# Mutating a minibinder against 1-deoxy-D-xylulose-5-phosphate synthase

A glutamate on a strand of bacterial 1-deoxy-D-xylulose-5-phosphate synthase marked this binding site, offering a negative charge near a patch of nonpolar side chains. Facing it was a helical minibinder of 76 residues. All structures and changes in binding described here were computed, not measured.

Target sequence: MLKYIELKSGQNDQGPAWIARVKLSKSGRTVYFNGKALKRADGKGISANYFDLETGEEYWVSGVKKNAQDRHWAGAGIVWIESGVVAEYLKIIGADKIDECLLKVIADLPETEVEKFRNLENTRLA

Starting binder: QRIAPEVRDQMSSLERRARRALDEARREGDRRRAREAESLGRRLAFLEQGPAFAARSEAKQRETADRMEAEVRQLQ

The two are predicted to dock like this:
């Protein structure tokens, strides 16, 4: 599944961001990305809607927007996009090529080992 | 839950310093610094009570705490 992922903790809305293919848990409440398990926050989500189950780092995760304005709170910075999803992304936004002023194509990230998070996901967090 | 005592003390100190930064940012009307301080506070509370953090090696716990220490310095 294609997602926009942005690190929020300590970043002033200019944090690293990705457009990448991710895996979801059966419930859909956990996103597995780049060696991380990001769990949906049940609270108000003032600046973030997900958090890293290992570090507590806060993330913004959304679907890819058709208007290509994915940055949370209109932040800034280069967005990294996996080469393997470029064609799908371009179809979504209705464009012929990547805008290299905004996006940098990167090699596909390694698949996240979902099983290593099984025990952690079953633990209740405050 | 088993958190190394030295790391627990560092996290408690970080929480107090983050609270002071939040109060100062609010007095100064700095929304962005206040949001960062509140986020840091939530992450500190999460790690202090989180089984995943307690199950990590001491090296990893220290690395995480040191990263948060750097964040607190940027707020101060």
């Amino acid at each position: 599944m294609l997602k926009y992922i942005e690190l929020k903790s300590g970043q002033n809305d200019q944090g690293p961001a990705w457009i990448a293919r991710v895996k979801l848990s059966k419930s859909g409440r956990t996103v597995y990305f780049n060696g991380k398990a990001l769990k949906r926050a049940d609270g108000k989500g003032i600046s973030a809607n997900y958090f890293d189950l290992e570090t507590g780092e806060e993330y913004w995760v959304s679907g890819v927007k058709k208007n290509a304005q994915d940055r949370h709170w209109a932040g800034a910075g280069i967005v990294w996009i996996e080469s393997g999803v470029v064609a799908e992304y371009l179809k979504i936004i209705g464009a012929d090529k990547i805008d290299e002023c905004l996006l940098k194509v990167i090699a596909d990230l390694p698949e996240t080992e979902v099983e290593k998070f099984r025990n952690l996901e079953n633990t209740r967090l405050a | 839950q088993r958190i190394a005592p030295e790391v627990r003390d560092q996290m408690s100190s970080l929480e107090r310093r983050a609270r002071r930064a939040l109060d100062e940012a609010r007095r100064e009307g700095d929304r962005r610094r206040a949001r960062e301080a509140e986020s840091l506070g939530r992450r500190l509370a999460f790690l202090e009570q989180g089984p995943a953090f307690a199950a990590r090696s001491e090296a990893k716990q220290r690395e995480t705490a040191d990263r948060m220490e750097a964040e607190v310095r940027q707020l101060q």

That glutamate, target E58, initially formed a salt bridge with binder R42 and a hydrogen bond with binder S39. Farther along the same helix, binder F46 rested against target F51 and L53.

Each design was compared with the parent sequence, the best so far. Below, residues belong to the binder unless assigned to the target.

## P51A/R67G

Here P51A/R67G sharply lowered predicted binding. P51 in helix 3 had lain against target T123, while R67 in helix 4 had no regular partner. No reliable pose emerged, though glycine may have destabilized its helix.

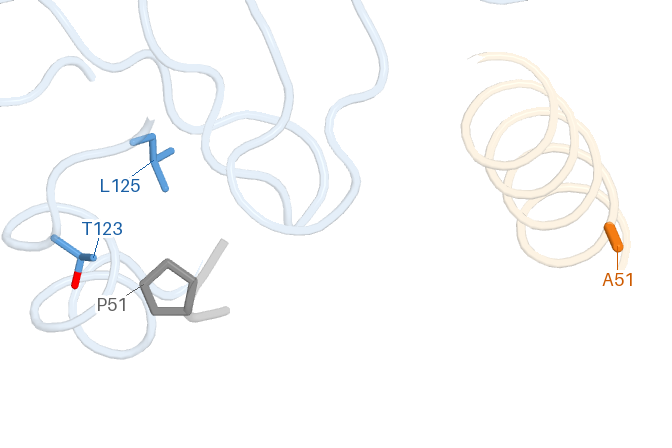
P51A overlaid on the parent pose near target T123 and L125, with the old side chain gray, the new orange and target residues blue. Each close-up shows one of several predicted models, with close polar atoms joined by dashes; the description keeps to bonds found in a majority of the models.

## E36R/R67W

With E36R/R67W, the modelled complex seemed more loosely bound. E36 in helix 2 had hydrogen-bonded to the backbone of target N12. Reversing its charge might have broken that bond, but the pose was uncertain and the tryptophan could also have contributed.

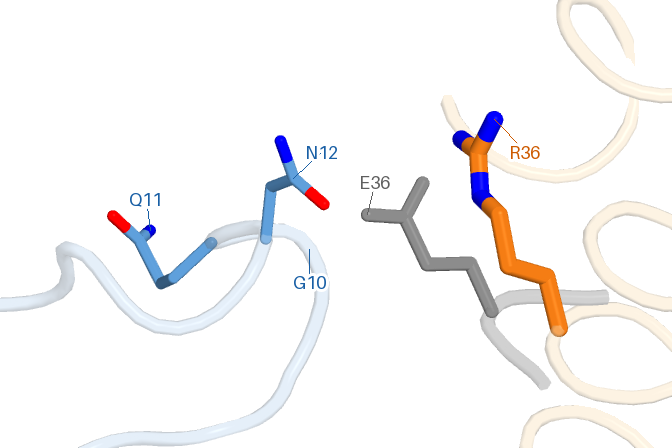
E36R beside target G10, Q11 and N12.

## R42H/R43H

The bottom line on R42H/R43H was far poorer predicted binding. In helix 2, R42 had paired with target E58, and R43 had hydrogen-bonded to target S9. Histidine, shorter and mostly neutral, probably could not sustain the salt bridge, and the binder found no convincing placement.

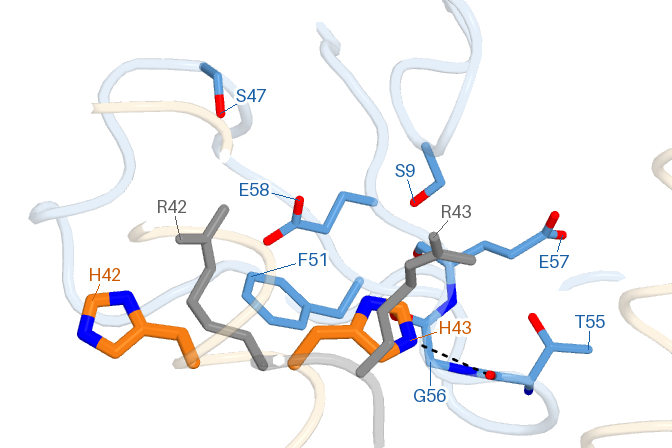
R42H/R43H with target S9, F51 and E58.

## R42Q/A52R

Provided R42Q/A52R was present, the binder's hold was expected to loosen greatly. Glutamine removed the charge facing target E58, while arginine crowded a helix 3 position that had touched target L120. Either could explain the lack of a dependable pose.

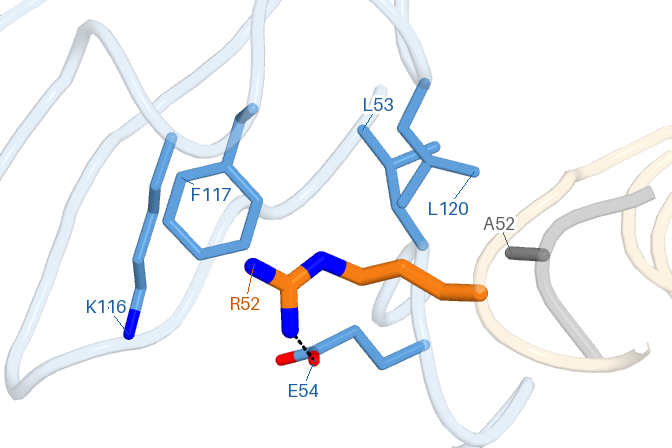
A52R near target L53, E54 and L120.

## R32E/P51A/M68L

R32E/P51A/M68L probably left the binder much less tightly bound, according to the prediction. R32 in helix 2 had formed a salt bridge with target D13, which glutamate might repel. P51 had touched target T123, and M68 in helix 4 had no lasting contact. The new arrangement was unresolved.

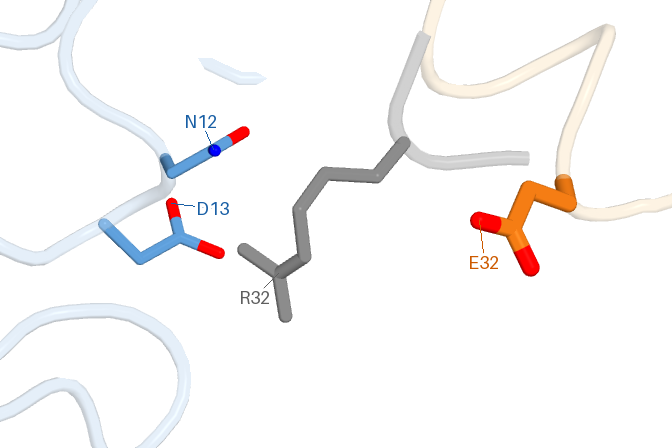
R32E overlaid on the parent pose beside target N12 and D13.

## A21L/Q49N

Here A21L/Q49N kept predicted binding roughly steady. Neither position, in helices 1 and 2 respectively, engaged the target consistently before or after. Elsewhere, R32 lost its salt bridge to target D13 and R42 gained a hydrogen bond to target S47, possibly an even trade. The parent sequence was retained.

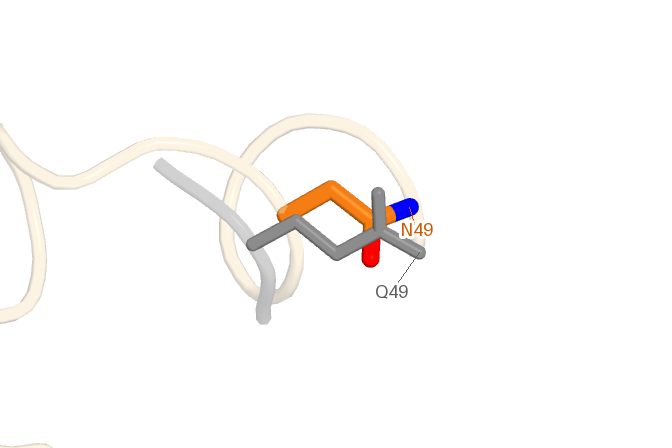
Q49N, with the old binder overlaid on the new pose and no target residue close enough to draw.

## R32H/R43H/F46L

With R32H/R43H/F46L, the computed complex seemed far looser. All three helix 2 residues had touched the target, and no trustworthy pose remained. Leucine may have covered target F51 and L53 less well than the aromatic ring, but its effect could not be separated from those of the histidines.

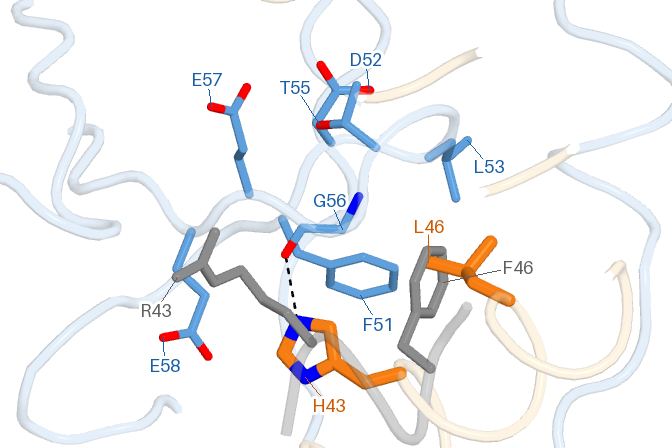
F46L and R43H facing target F51, L53 and G56.

## A52S/R56N

The verdict on A52S/R56N was essentially unaffected binding, as predicted. Serine stayed against target L120 and added a hydrogen bond to the backbone of target L53, suggesting room for a small polar group. In the loop, N56 only grazed target E54, much as arginine had. Neither mutation was kept.

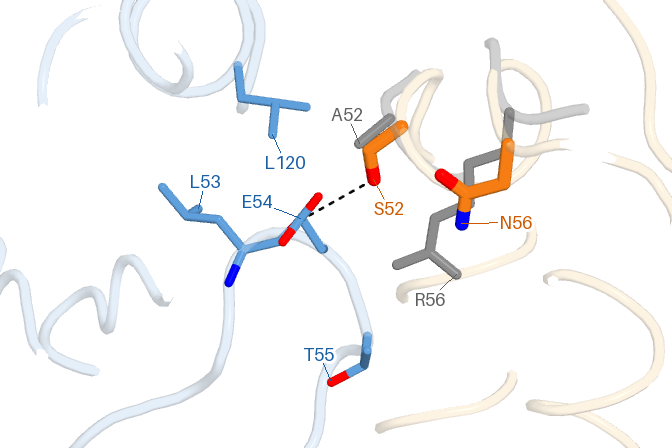
A52S/R56N with target L53, E54, T55 and L120.

## E36A/S39E/G50H

Once E36A/S39E/G50H was present, the predicted hold loosened markedly. Alanine could not keep the side-chain hydrogen bonding of E36, and E39 put an acid where serine had bonded to target E58, inviting repulsion. Loop residue G50 had lacked a stable partner. The new contacts could not be established.

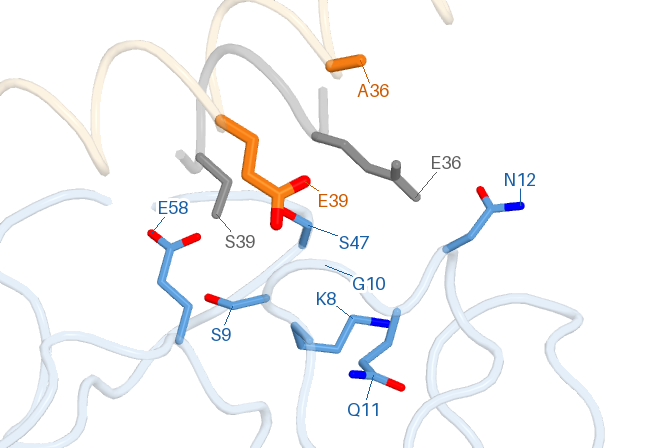
S39E and E36A near target K8, N12 and E58.

## R43S/A52G

In the prediction, R43S/A52G probably left the binder less tightly bound. R43 had lain along target S9, G56 and E57, and A52 against target L120. Trimming both may have sacrificed packing, although the pose was too doubtful to confirm this.

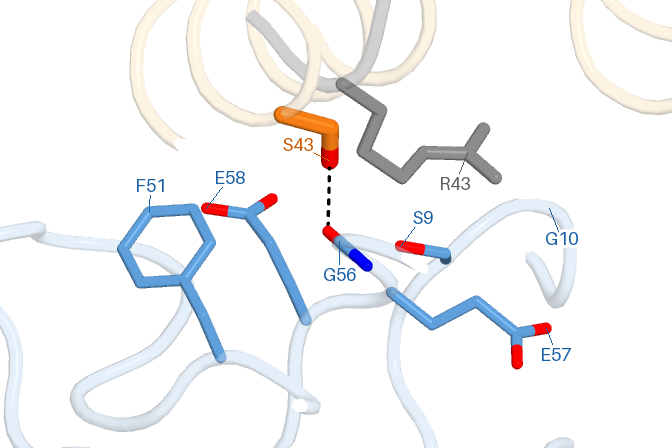
R43S beside target S9, G56 and E57.

## R32H/R42N/P51N

Here R32H/R42N/P51N lowered computed binding steeply. It replaced both arginines, R32 and R42, that had paired with target D13 and E58 respectively, plus the proline against target T123. Lost charge pairing was a plausible cause, but no clear pose was obtained.

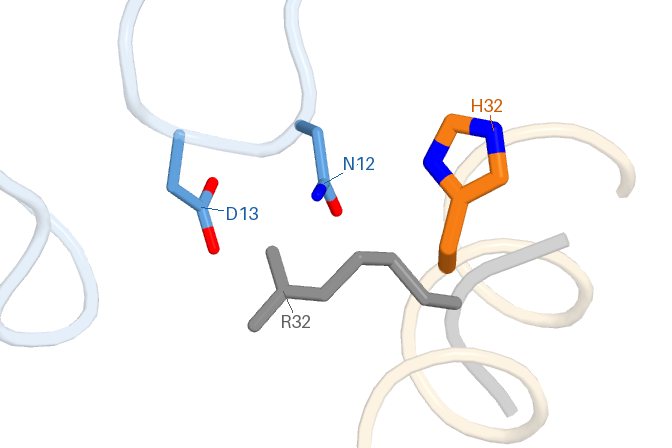
R32H next to target N12 and D13.

## A45S/R56Q

With A45S/R56Q, the modelled complex seemed much more tightly bound. Position 45 in helix 2 still made no persistent contact, whereas Q56 settled against target E54, which arginine had only brushed. That fit may explain the gain, though it was not tested alone. R32 and R42 shifted their contacts as in the neutral A21L/Q49N design. Both mutations entered the parent sequence.

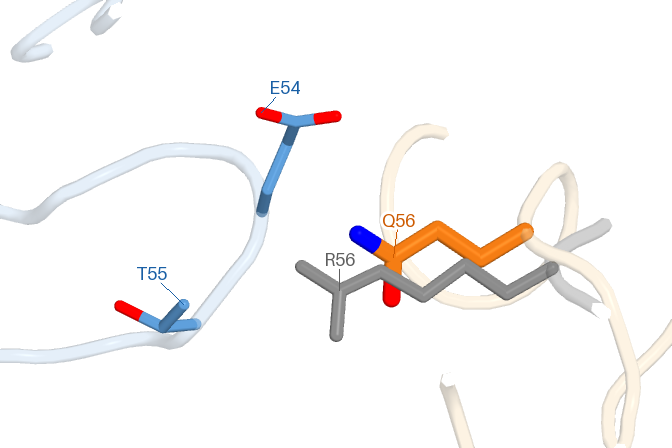
R56Q beside target E54 and T55.

## S39Y/L47H

The bottom line on S39Y/L47H was much poorer computed binding. In helix 2, S39 had bonded to target E58, and L47 had covered target T55 and G56. Tyrosine may have been too bulky or histidine too polar; the binder could not be placed reliably.

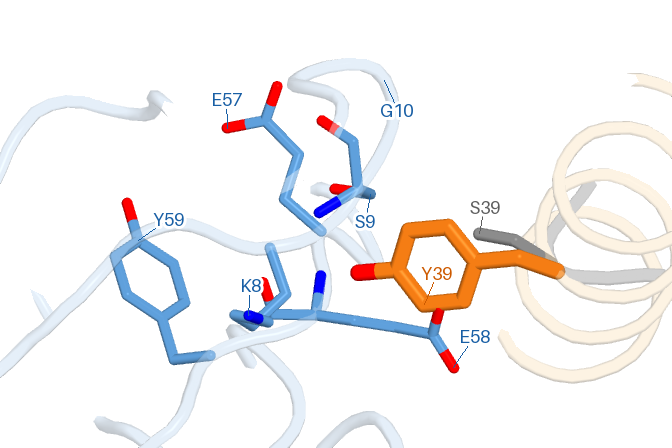
S39Y overlaid on the parent pose near target K8, S9 and E58.

## S45R/A52R/Q56R

Provided S45R/A52R/Q56R was present, the hold was predicted to loosen severely. R52 gained a salt bridge with target E54, but position 56 lost its contact with that residue, and R45 found no regular partner. The added charge pair apparently could not offset the other changes.

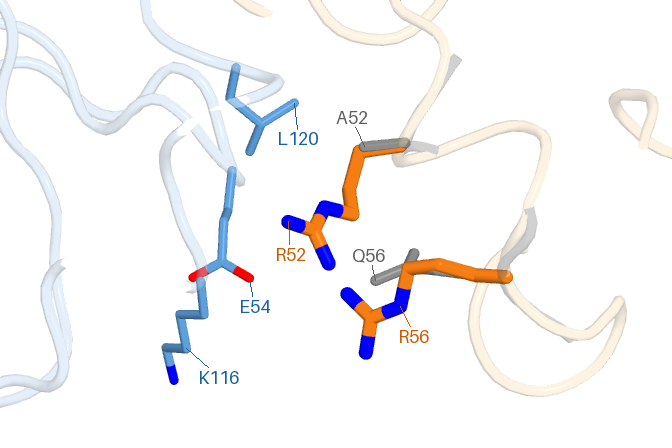
A52R and Q56R near target E54, K116 and L120, with the old binder overlaid on the new pose.

## D9R/R43Q

D9R/R43Q probably left the binder more tightly bound, as modelled. Position 9 in helix 1 remained without a steady contact. Q43 kept only target G56 among the arginine's partners, but R42 now packed against target E58, F46 reached target K39, and T64 met target T55. The shorter side chain may have let its neighbors settle closer. Both mutations were carried forward.

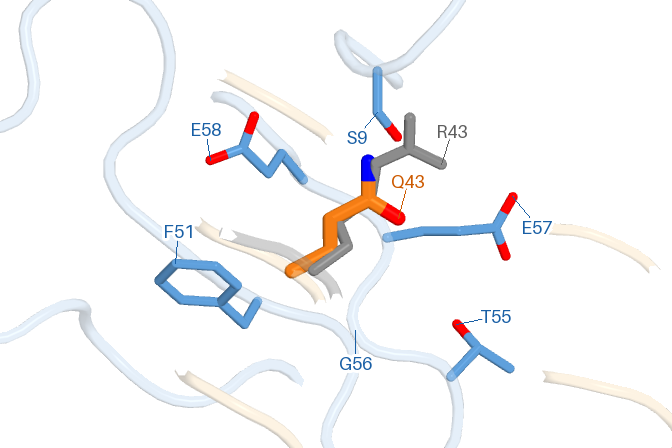
R43Q with target S9, G56, E57 and E58.

## G41I/P51A/V72L

Here G41I/P51A/V72L raised predicted binding. Positions 41 in helix 2 and 72 in helix 4 had no consistent target contact before or after. P51 had touched target T123 and R124; A51 stayed against the threonine and added a backbone-to-backbone hydrogen bond, perhaps because alanine has the amide hydrogen that proline lacks. Q49 also bonded to target R124, and R67 formed a salt bridge with target E57.

All three mutations were kept. P51A had earlier appeared in two much poorer designs, so any benefit seemed to depend on its companions.

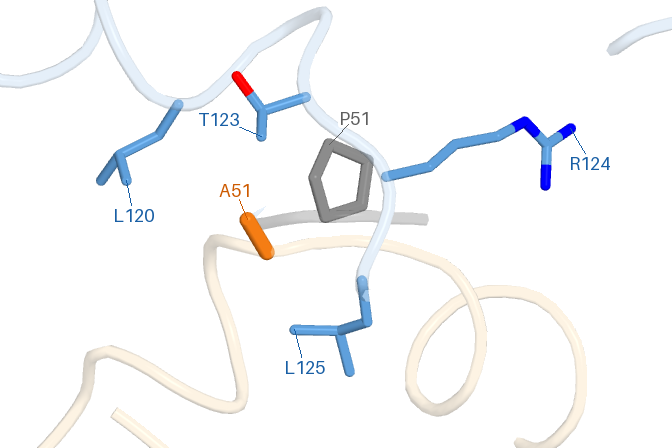
P51A among target L120, T123, R124 and L125.

## The resulting binder

The best design carried D9R/G41I/R43Q/A45S/P51A/R56Q/V72L. It was predicted to bind far better than the start, through a confidently modelled interface.

Final binder: QRIAPEVRRQMSSLERRARRALDEARREGDRRRAREAESLIRQLSFLEQGAAFAAQSEAKQRETADRMEAELRQLQ

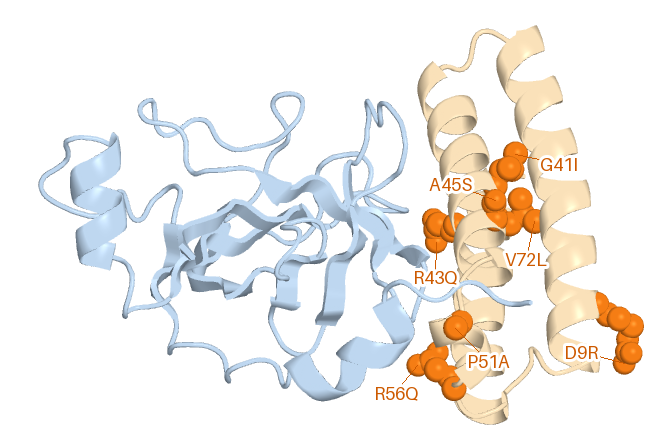
The final complex, with the target pale blue, the binder pale orange and side chains that differ from the start as orange spheres.

## What this target wanted

The predictions favored an interface carried by helix 2: a small hydroxyl at 39 and arginine at 42 for target E58, an aromatic ring at 46 for target F51 and L53, and leucine at 47 over target T55 and G56. Beyond it, they favored alanine at 51 against target T123, a small residue at 52 beside target L120, and arginine at 67 for target E57. Glutamine replaced arginine at 43 and 56 in improved designs, suggesting that this acidic site rewarded positive charge only where it fitted.

The predictions argued against removing R42, placing an acid or a large ring at 39, and putting arginine at 52. Because every design combined mutations, these preferences remained inferences about the individual positions.